Engineer: The target is proteasome assembly chaperone 4 from Mucorales, possibly just one domain of it: MAEPRFMIHQATHLFMTDPIYFQIVQMQGANMVWVGKQSGKMGDLAVSVPAFGSQNIPSATTVLGSDVKEYSRNLARRLALKYGEQFYVSLDISSQDDMLNAFVEKKLNELVKTTLV

The starting minibinder is: DKDTRSFYLDDDDIDEGAIAKVLRRPNKPAYKLAKAIEKVLEKLKKGEEDVEELNKKLIKELKEIIEEYNKEVEEE

The predicted pose of the binder on its target:
Amino acid sequence: MAEPRFMIHQATHLFMTDPIYFQIVQMQGANMVWVGKQSGKMGDLAVSVPAFGSQNIPSATTVLGSDVKEYSRNLARRLALKYGEQFYVSLDISSQDDMLNAFVEKKLNELVKTTLV
Amino acid sequence: DKDTRSFYLDDDDIDEGAIAKVLRRPNKPAYKLAKAIEKVLEKLKKGEEDVEELNKKLIKELKEIIEEYNKEVEEE
Repeated sequence: MAEPRFMIHQATHLFMTDPIYFQIVQMQGANMVWVGKQSGKMGDLAVSVPAFGSQNIPSATTVLGSDVKEYSRNLARRLALKYGEQFYVSLDISSQDDMLNAFVEKKLNELVKTTLV
Repeated sequence: DKDTRSFYLDDDDIDEGAIAKVLRRPNKPAYKLAKAIEKVLEKLKKGEEDVEELNKKLIKELKEIIEEYNKEVEEE
């Protein structure tokens, strides 16, 4: 009997001179997102669940790491709101750089959009 | 765009050679995480087990997978 297969989507984008790597593992009703640098290290992990019933805002929580500025959690929440699916988001990027975080969100949305259509 | 790739991820398909080595390094832990998540989602769909217990087991497993992988990355 064949095992379930996961569709993986990968992209690389330069932020100034630094390559930033993006990966989405597409599952059934859930998505695992990683954004990181050349080492491949996995940073903070957050999970979001889409709004159910009359709720307007998805719930999200930090699973692993400090997520001090809540970048992983807030990104996971916004993705669940936009696409109506569950997201696990691991970010290994500088949480102190607002321009980098905006770049990452923009490029990640572009990748997710082509993935989930 | 030329920098975007899509393919099926299987445990046996992890390839350390070629041009995509950097993009492929996290594939193994990603596969393990995805399998853990799908297992819990399937049980929740069936409604046969305690949701709180399933969530605790999932969180523990995800932490273990990521922490073990990150140790390997840092040792190299």

Where does it sit?

Analyst: Its strand pairs with the target's edge strand around F6 to Q10. Its first helix crosses the target's sheet, including Y21, M27 and W34, and its second lies against target M42, L45 and L64. Every effect described comes from modelling that interface, so structures and outcomes alike are computed, not measured.

Engineer: How should a design with binder replacements A34L and Y69F rank against the start?

Analyst: Far below it, with no reliable predicted placement. Binder A34 originally nestles against target F6 and M27, while Y69 hydrogen-bonds to target G40's backbone. Crowding or a lost hydroxyl could be responsible.

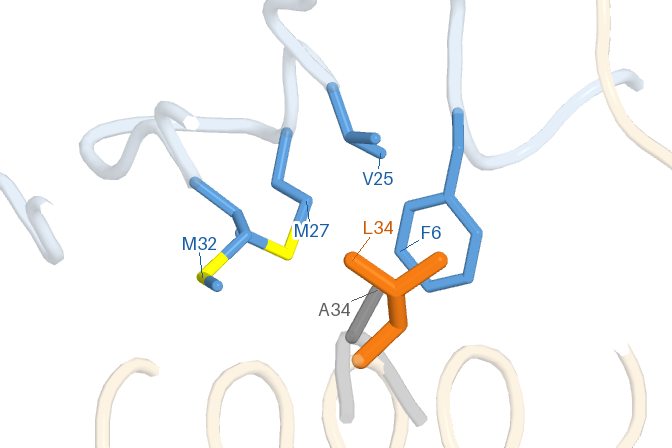
A34L near target F6, V25, M27 and M32, with the old side chain gray, the new one orange and the target blue. The close-ups each come from a single predicted structure, whose polar contacts are dashed; the text counts only contacts that most of the models share.

Engineer: Does R5K, in the binder's strand, make it stickier?

Analyst: Yes, stickier in the prediction, and it becomes the incumbent, the best design so far. Both residues pair with target Q10 through the backbone, so the contacts don't explain the gain.

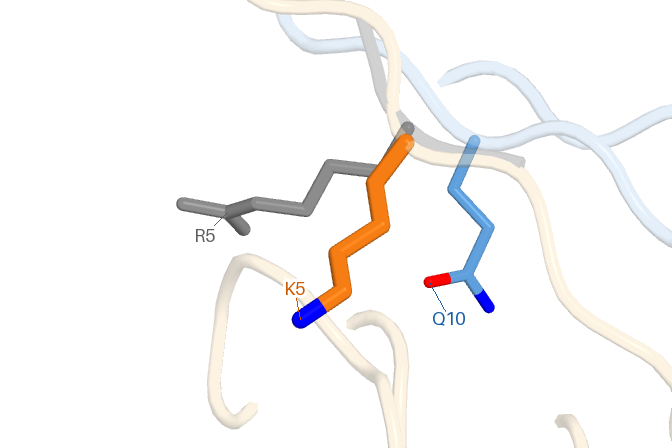
R5K beside target Q10.

Engineer: Is R25M with Y31V, in the first helix, predicted to be the better binder?

Analyst: No, predicted worse. Binder M25 trades a hydrogen bond to target S39's backbone for packing on target Q10, Y21 and W34. The smaller V31 still meets target F6 but loses the tyrosine's packing and hydrogen bond with target P4. The new packing apparently doesn't cover the losses.

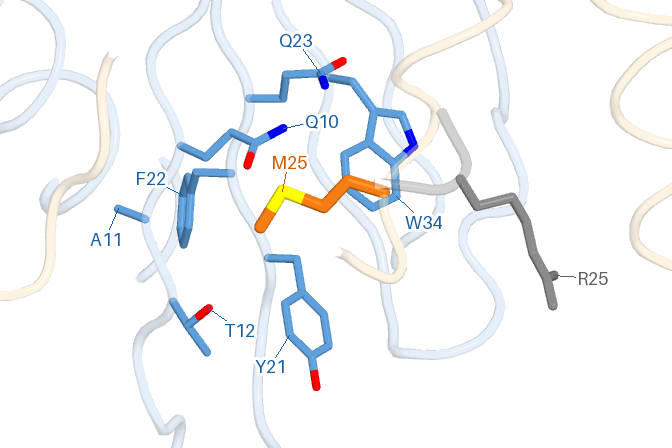
R25M near target Q10, Y21 and W34, with the old binder laid onto the new pose.

Engineer: Would it bind better or worse after F7V and K35F?

Analyst: Far worse, the model suggests, and the pose shifts. Binder V7 keeps the strand pairing but lacks the ring that lies on target I8 and Q10. In the first helix, uncharged F35 forfeits the salt bridge to target E3. Either loss could matter.

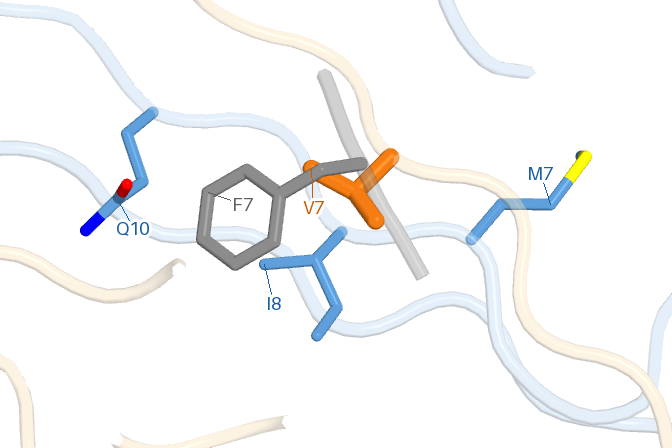
F7V beside target M7, I8 and Q10.

Engineer: Where should I19D rank?

Analyst: Far below the incumbent in predicted binding. Binder I19, in a loop, only grazes target Q10, and aspartate makes no lasting contact. That seems too little to explain the drop. Contacts rearrange elsewhere, so perhaps isoleucine supports the binder's own shape.

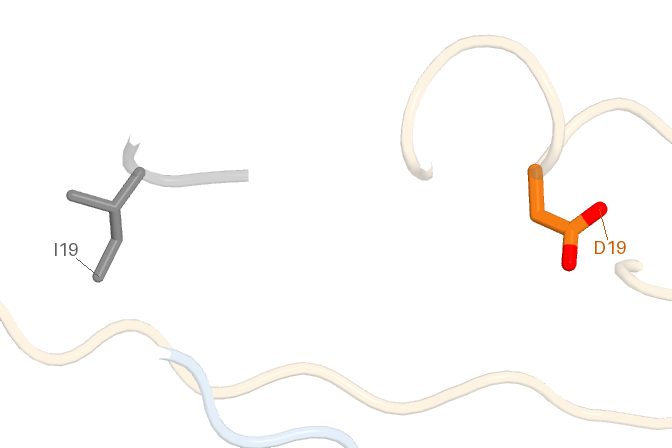
I19D, with the old binder laid onto the new pose and no target residue close enough to draw.

Engineer: Do I37T and E38F, in the first helix, make it stickier?

Analyst: No, it is predicted to be much less sticky. Binder T37 still meets target M27 and Y88, but puts a polar group on that greasy patch. Binder F38 lies on target P4 and F6, giving up glutamate's contact with target M27 and hydrogen bond to target Q28's backbone. Their effects can't be separated.

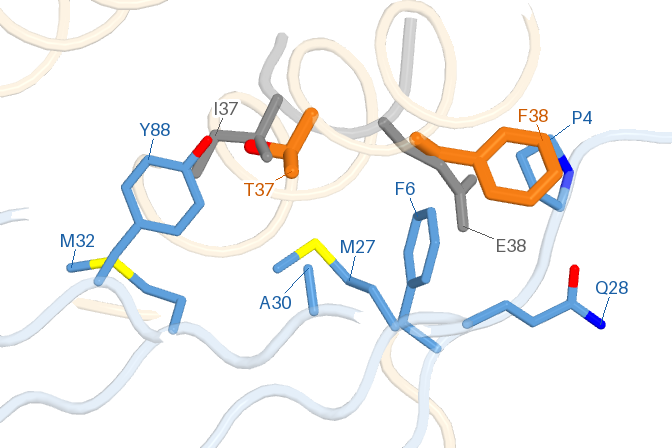
I37T and E38F near target P4, F6, M27, Q28 and Y88.

Engineer: Is I19T with A34Q the better binder?

Analyst: No, predicted far worse, with no dependable pose. The loop loses its isoleucine again, and a long polar side chain replaces the alanine facing target F6 and M27. Both are plausible causes.

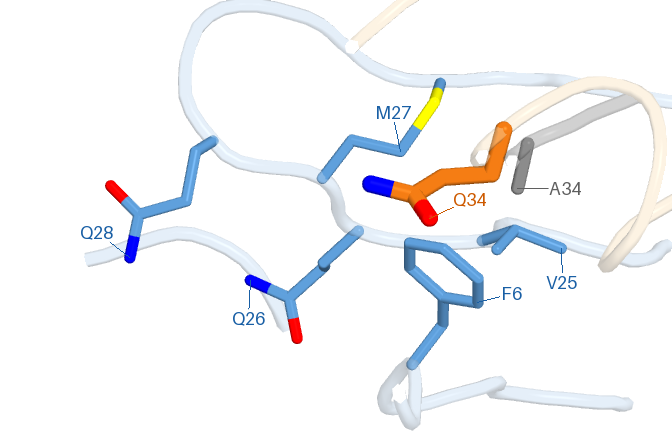
A34Q near target F6, V25 and M27, with the variant laid onto the earlier design's pose.

Engineer: Better or worse after F7Y and P26I?

Analyst: Better, by prediction, and both enter the incumbent. Binder Y7 preserves the strand pairing and ring packing while adding a hydrogen bond to target Q10. Binder I26 extends proline's contact with target W34 to M42, and may suit the first helix better. Either or both could bring the gain.

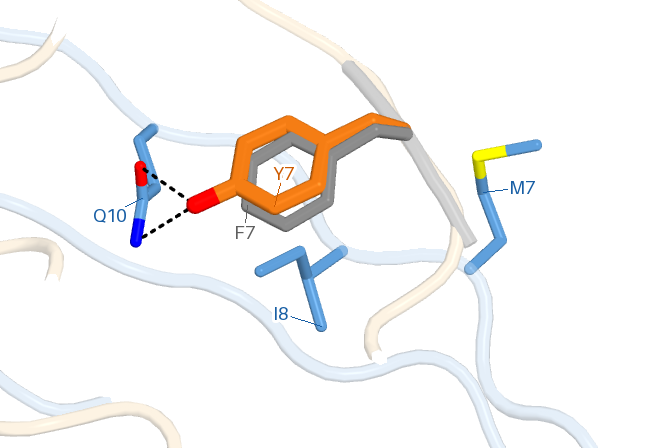
F7Y beside target M7, I8 and Q10.

Engineer: How should L62K rank?

Analyst: Below the incumbent, as modelled. Binder L62, in the second helix, rests on target L45 and Y88. Lysine holds neither, and binder I66 also leaves target L45. The lost hydrophobic packing probably accounts for it.

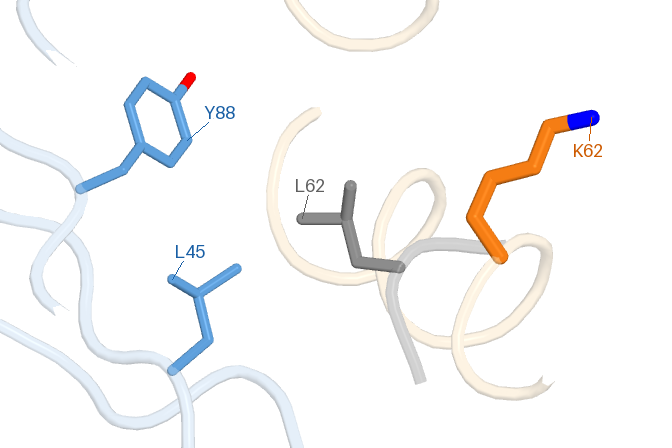
L62K near target L45 and Y88.

Engineer: Do D3Q and R25E make it stickier?

Analyst: No, less sticky in the prediction. Binder position 3, in a loop, only brushes target Q10 and A11 before and after, with T12 added. Position 25 loses a faint touch on target S39. Such marginal contacts explain little.

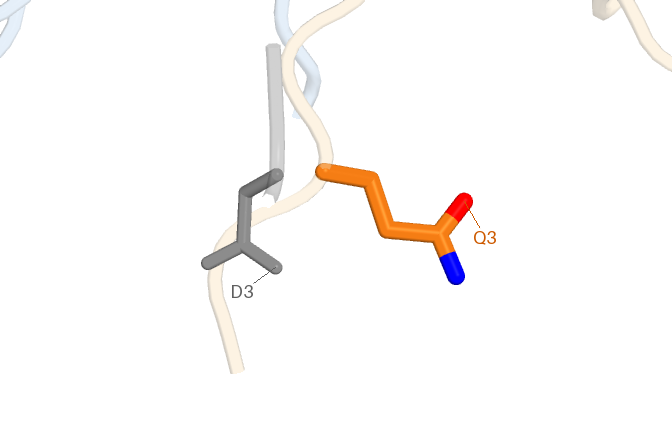
D3Q, with no target residue close enough to draw.

Engineer: Is Y8W with L62E the better binder?

Analyst: No, predicted comparable, so the incumbent stays. Binder W8 covers target R5, F6 and M7 as tyrosine does. Binder E62 loses target Y88 but, unlike lysine, keeps L45. That remaining contact may suffice, or the tryptophan may compensate.

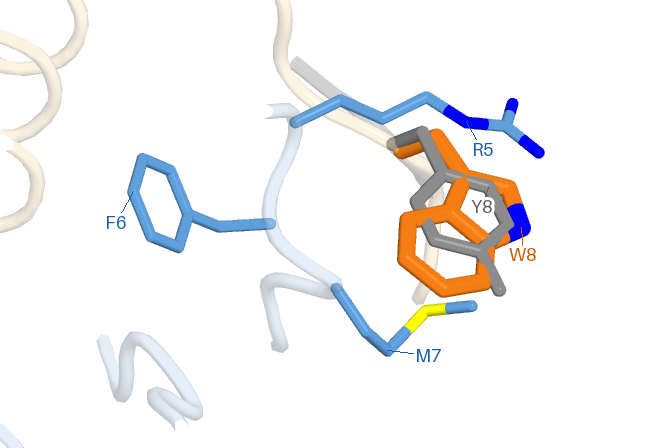
Y8W beside target R5, F6 and M7.

Engineer: Would it bind better or worse after S6G?

Analyst: Worse, apparently, in the model. Binder S6 packs against target H9 and hydrogen-bonds to it, whereas glycine merely skims the target's edge strand. Its flexibility may also loosen the binder's strand.

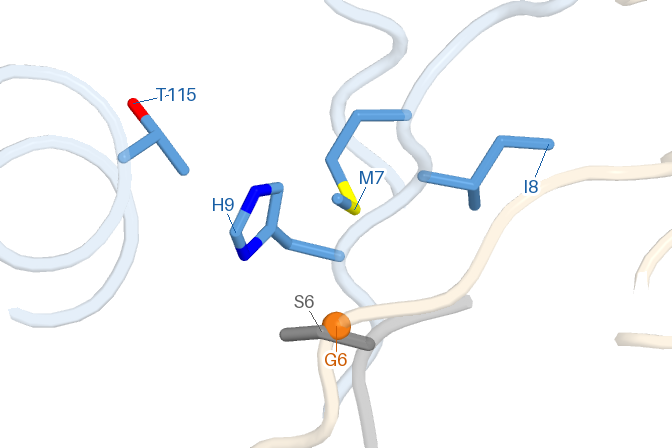
S6G near target M7, I8 and H9.

Engineer: Where should V22L with E38F rank?

Analyst: Below the incumbent in predicted binding. Binder L22, in the first helix, keeps target Y21 and Q38 and adds G40, but neighbouring binder L23 loses target Y21. Binder F38 again gives up the hydrogen bond to target Q28. Extra bulk may be displacing useful contacts.

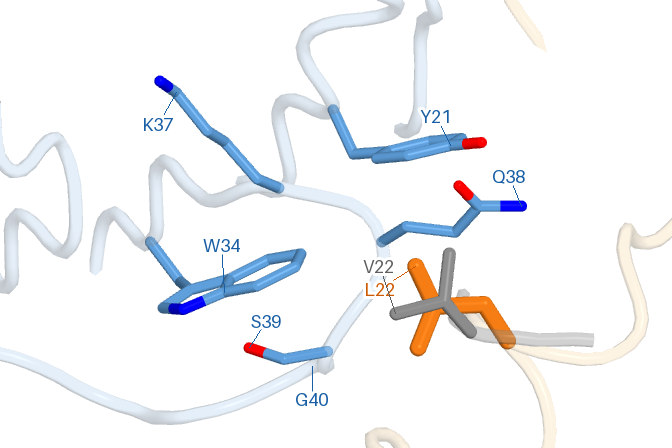
V22L near target Y21, Q38 and G40.

Engineer: Do A30L and A34L, in the first helix, make it stickier?

Analyst: No, far less sticky by prediction. Binder L30 turns a light touch into packing on target Q23, M32, W34 and M42, while L34 adds target V25 and M32 to F6 and M27. Yet binder L23 and N27 lose hydrogen bonds to target Q10. The leucines may prop the helix out of position.

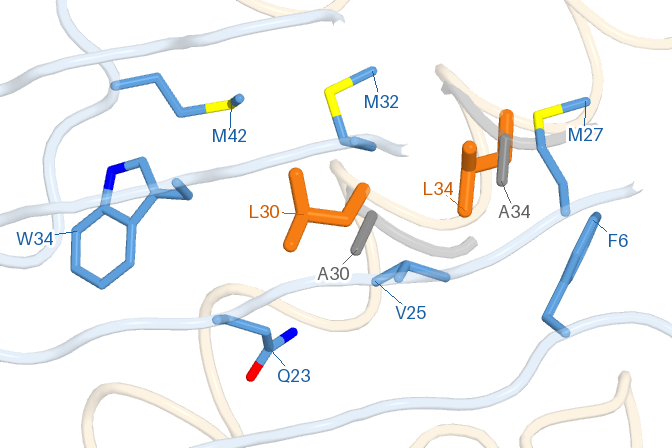
A30L and A34L near target F6, M27, M32, W34 and M42.

Engineer: Is L9F with L23I the better binder?

Analyst: No, predicted worse. Binder F9 keeps its strand pairing and contact with target I8, but no longer packs on target F6. Binder I23 still meets target Q10, while losing its backbone hydrogen bond there and its reach to target Y21. Both remain hydrophobic, so shape seems the likelier problem.

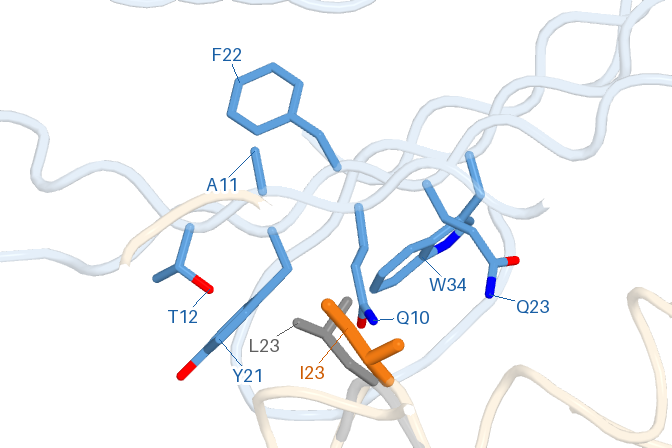
L23I near target Q10, Y21 and W34.

Engineer: Better or worse after D11E?

Analyst: Neither, predicted binding is similar, and the incumbent stays. Binder D11, in a loop, has no stable partner. The longer glutamate reaches target E3, where like charges may cancel any benefit of touching.

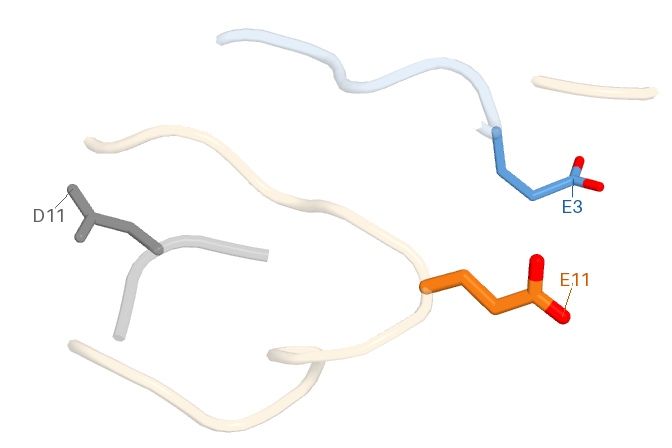
D11E near target E3, with the old binder laid onto the new pose.

Engineer: How should E38A with E74K rank?

Analyst: Level with the incumbent in the model, so neither is kept. Binder A38 retains target F6 but loses Q28, and K74, in the second helix, loses a faint contact with target K41. The Q28 hydrogen bond therefore looks dispensable, which suggests its loss doesn't fully explain the E38F designs.

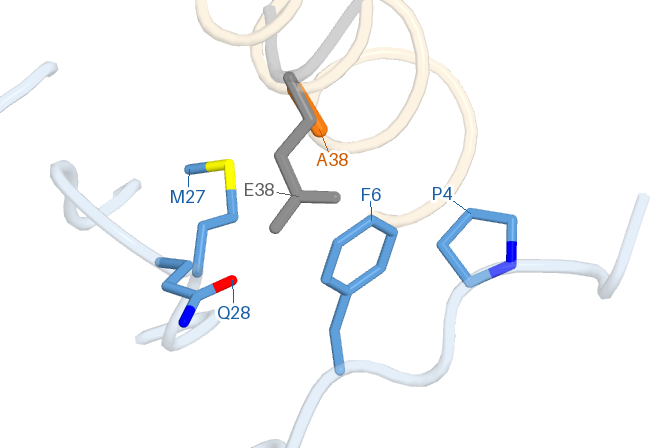
E38A near target F6, M27 and Q28.

Engineer: Do A20D and L23F make it stickier?

Analyst: Yes, predicted stickier, and both are kept. Binder position 20, in a loop, only grazes target Y21 either way. Binder F23 loses a backbone hydrogen bond to target Q10, but spreads its packing from target Q10 and Y21 to A11, F22 and W34. A ring plausibly suits this aromatic patch, though the aspartate may contribute.

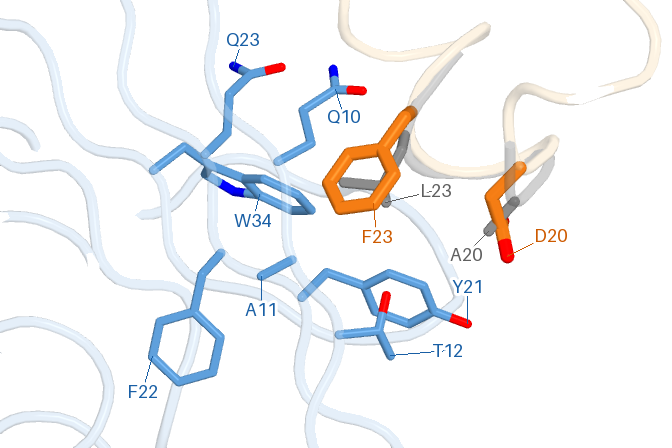
A20D and L23F near target Q10, A11, Y21, F22 and W34.

Engineer: Which design is best overall?

Analyst: That one, carrying R5K, F7Y, A20D, L23F and P26I. It has a confident modelled interface and is predicted to bind far better than the start: DKDTKSYYLDDDDIDEGAIDKVFRRINKPAYKLAKAIEKVLEKLKKGEEDVEELNKKLIKELKEIIEEYNKEVEEE

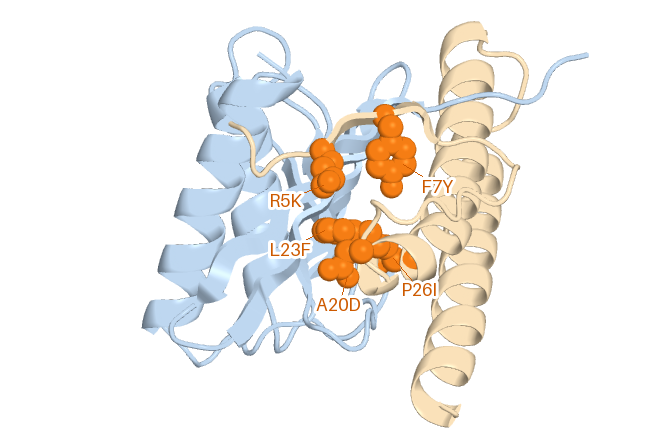
The final complex, with the target pale blue, the binder pale orange and side chains that differ from the start as orange spheres.

Engineer: What does this target want from a binder?

Analyst: The predictions favor a strand paired with target F6, I8 and Q10, carrying lysine at binder position 5, serine at 6, tyrosine at 7 and leucine at 9. Against the target's sheet, the best design places phenylalanine at binder 23 and isoleucine at 26, both reaching target W34, with small alanines at 30 and 34. Binder Y31 and K35 hold the target's E3 to F6 stretch, while I37, L62 and I66 supply hydrophobic packing around target M27, Y88 and L45.

They disfavor aspartate at binder 19, glycine at 6 and lysine at 62. Bulk at binder 30, 34 or 38 also looks risky, though that evidence comes only from paired replacements. Added contacts seem useful only when the helix can still settle onto the sheet.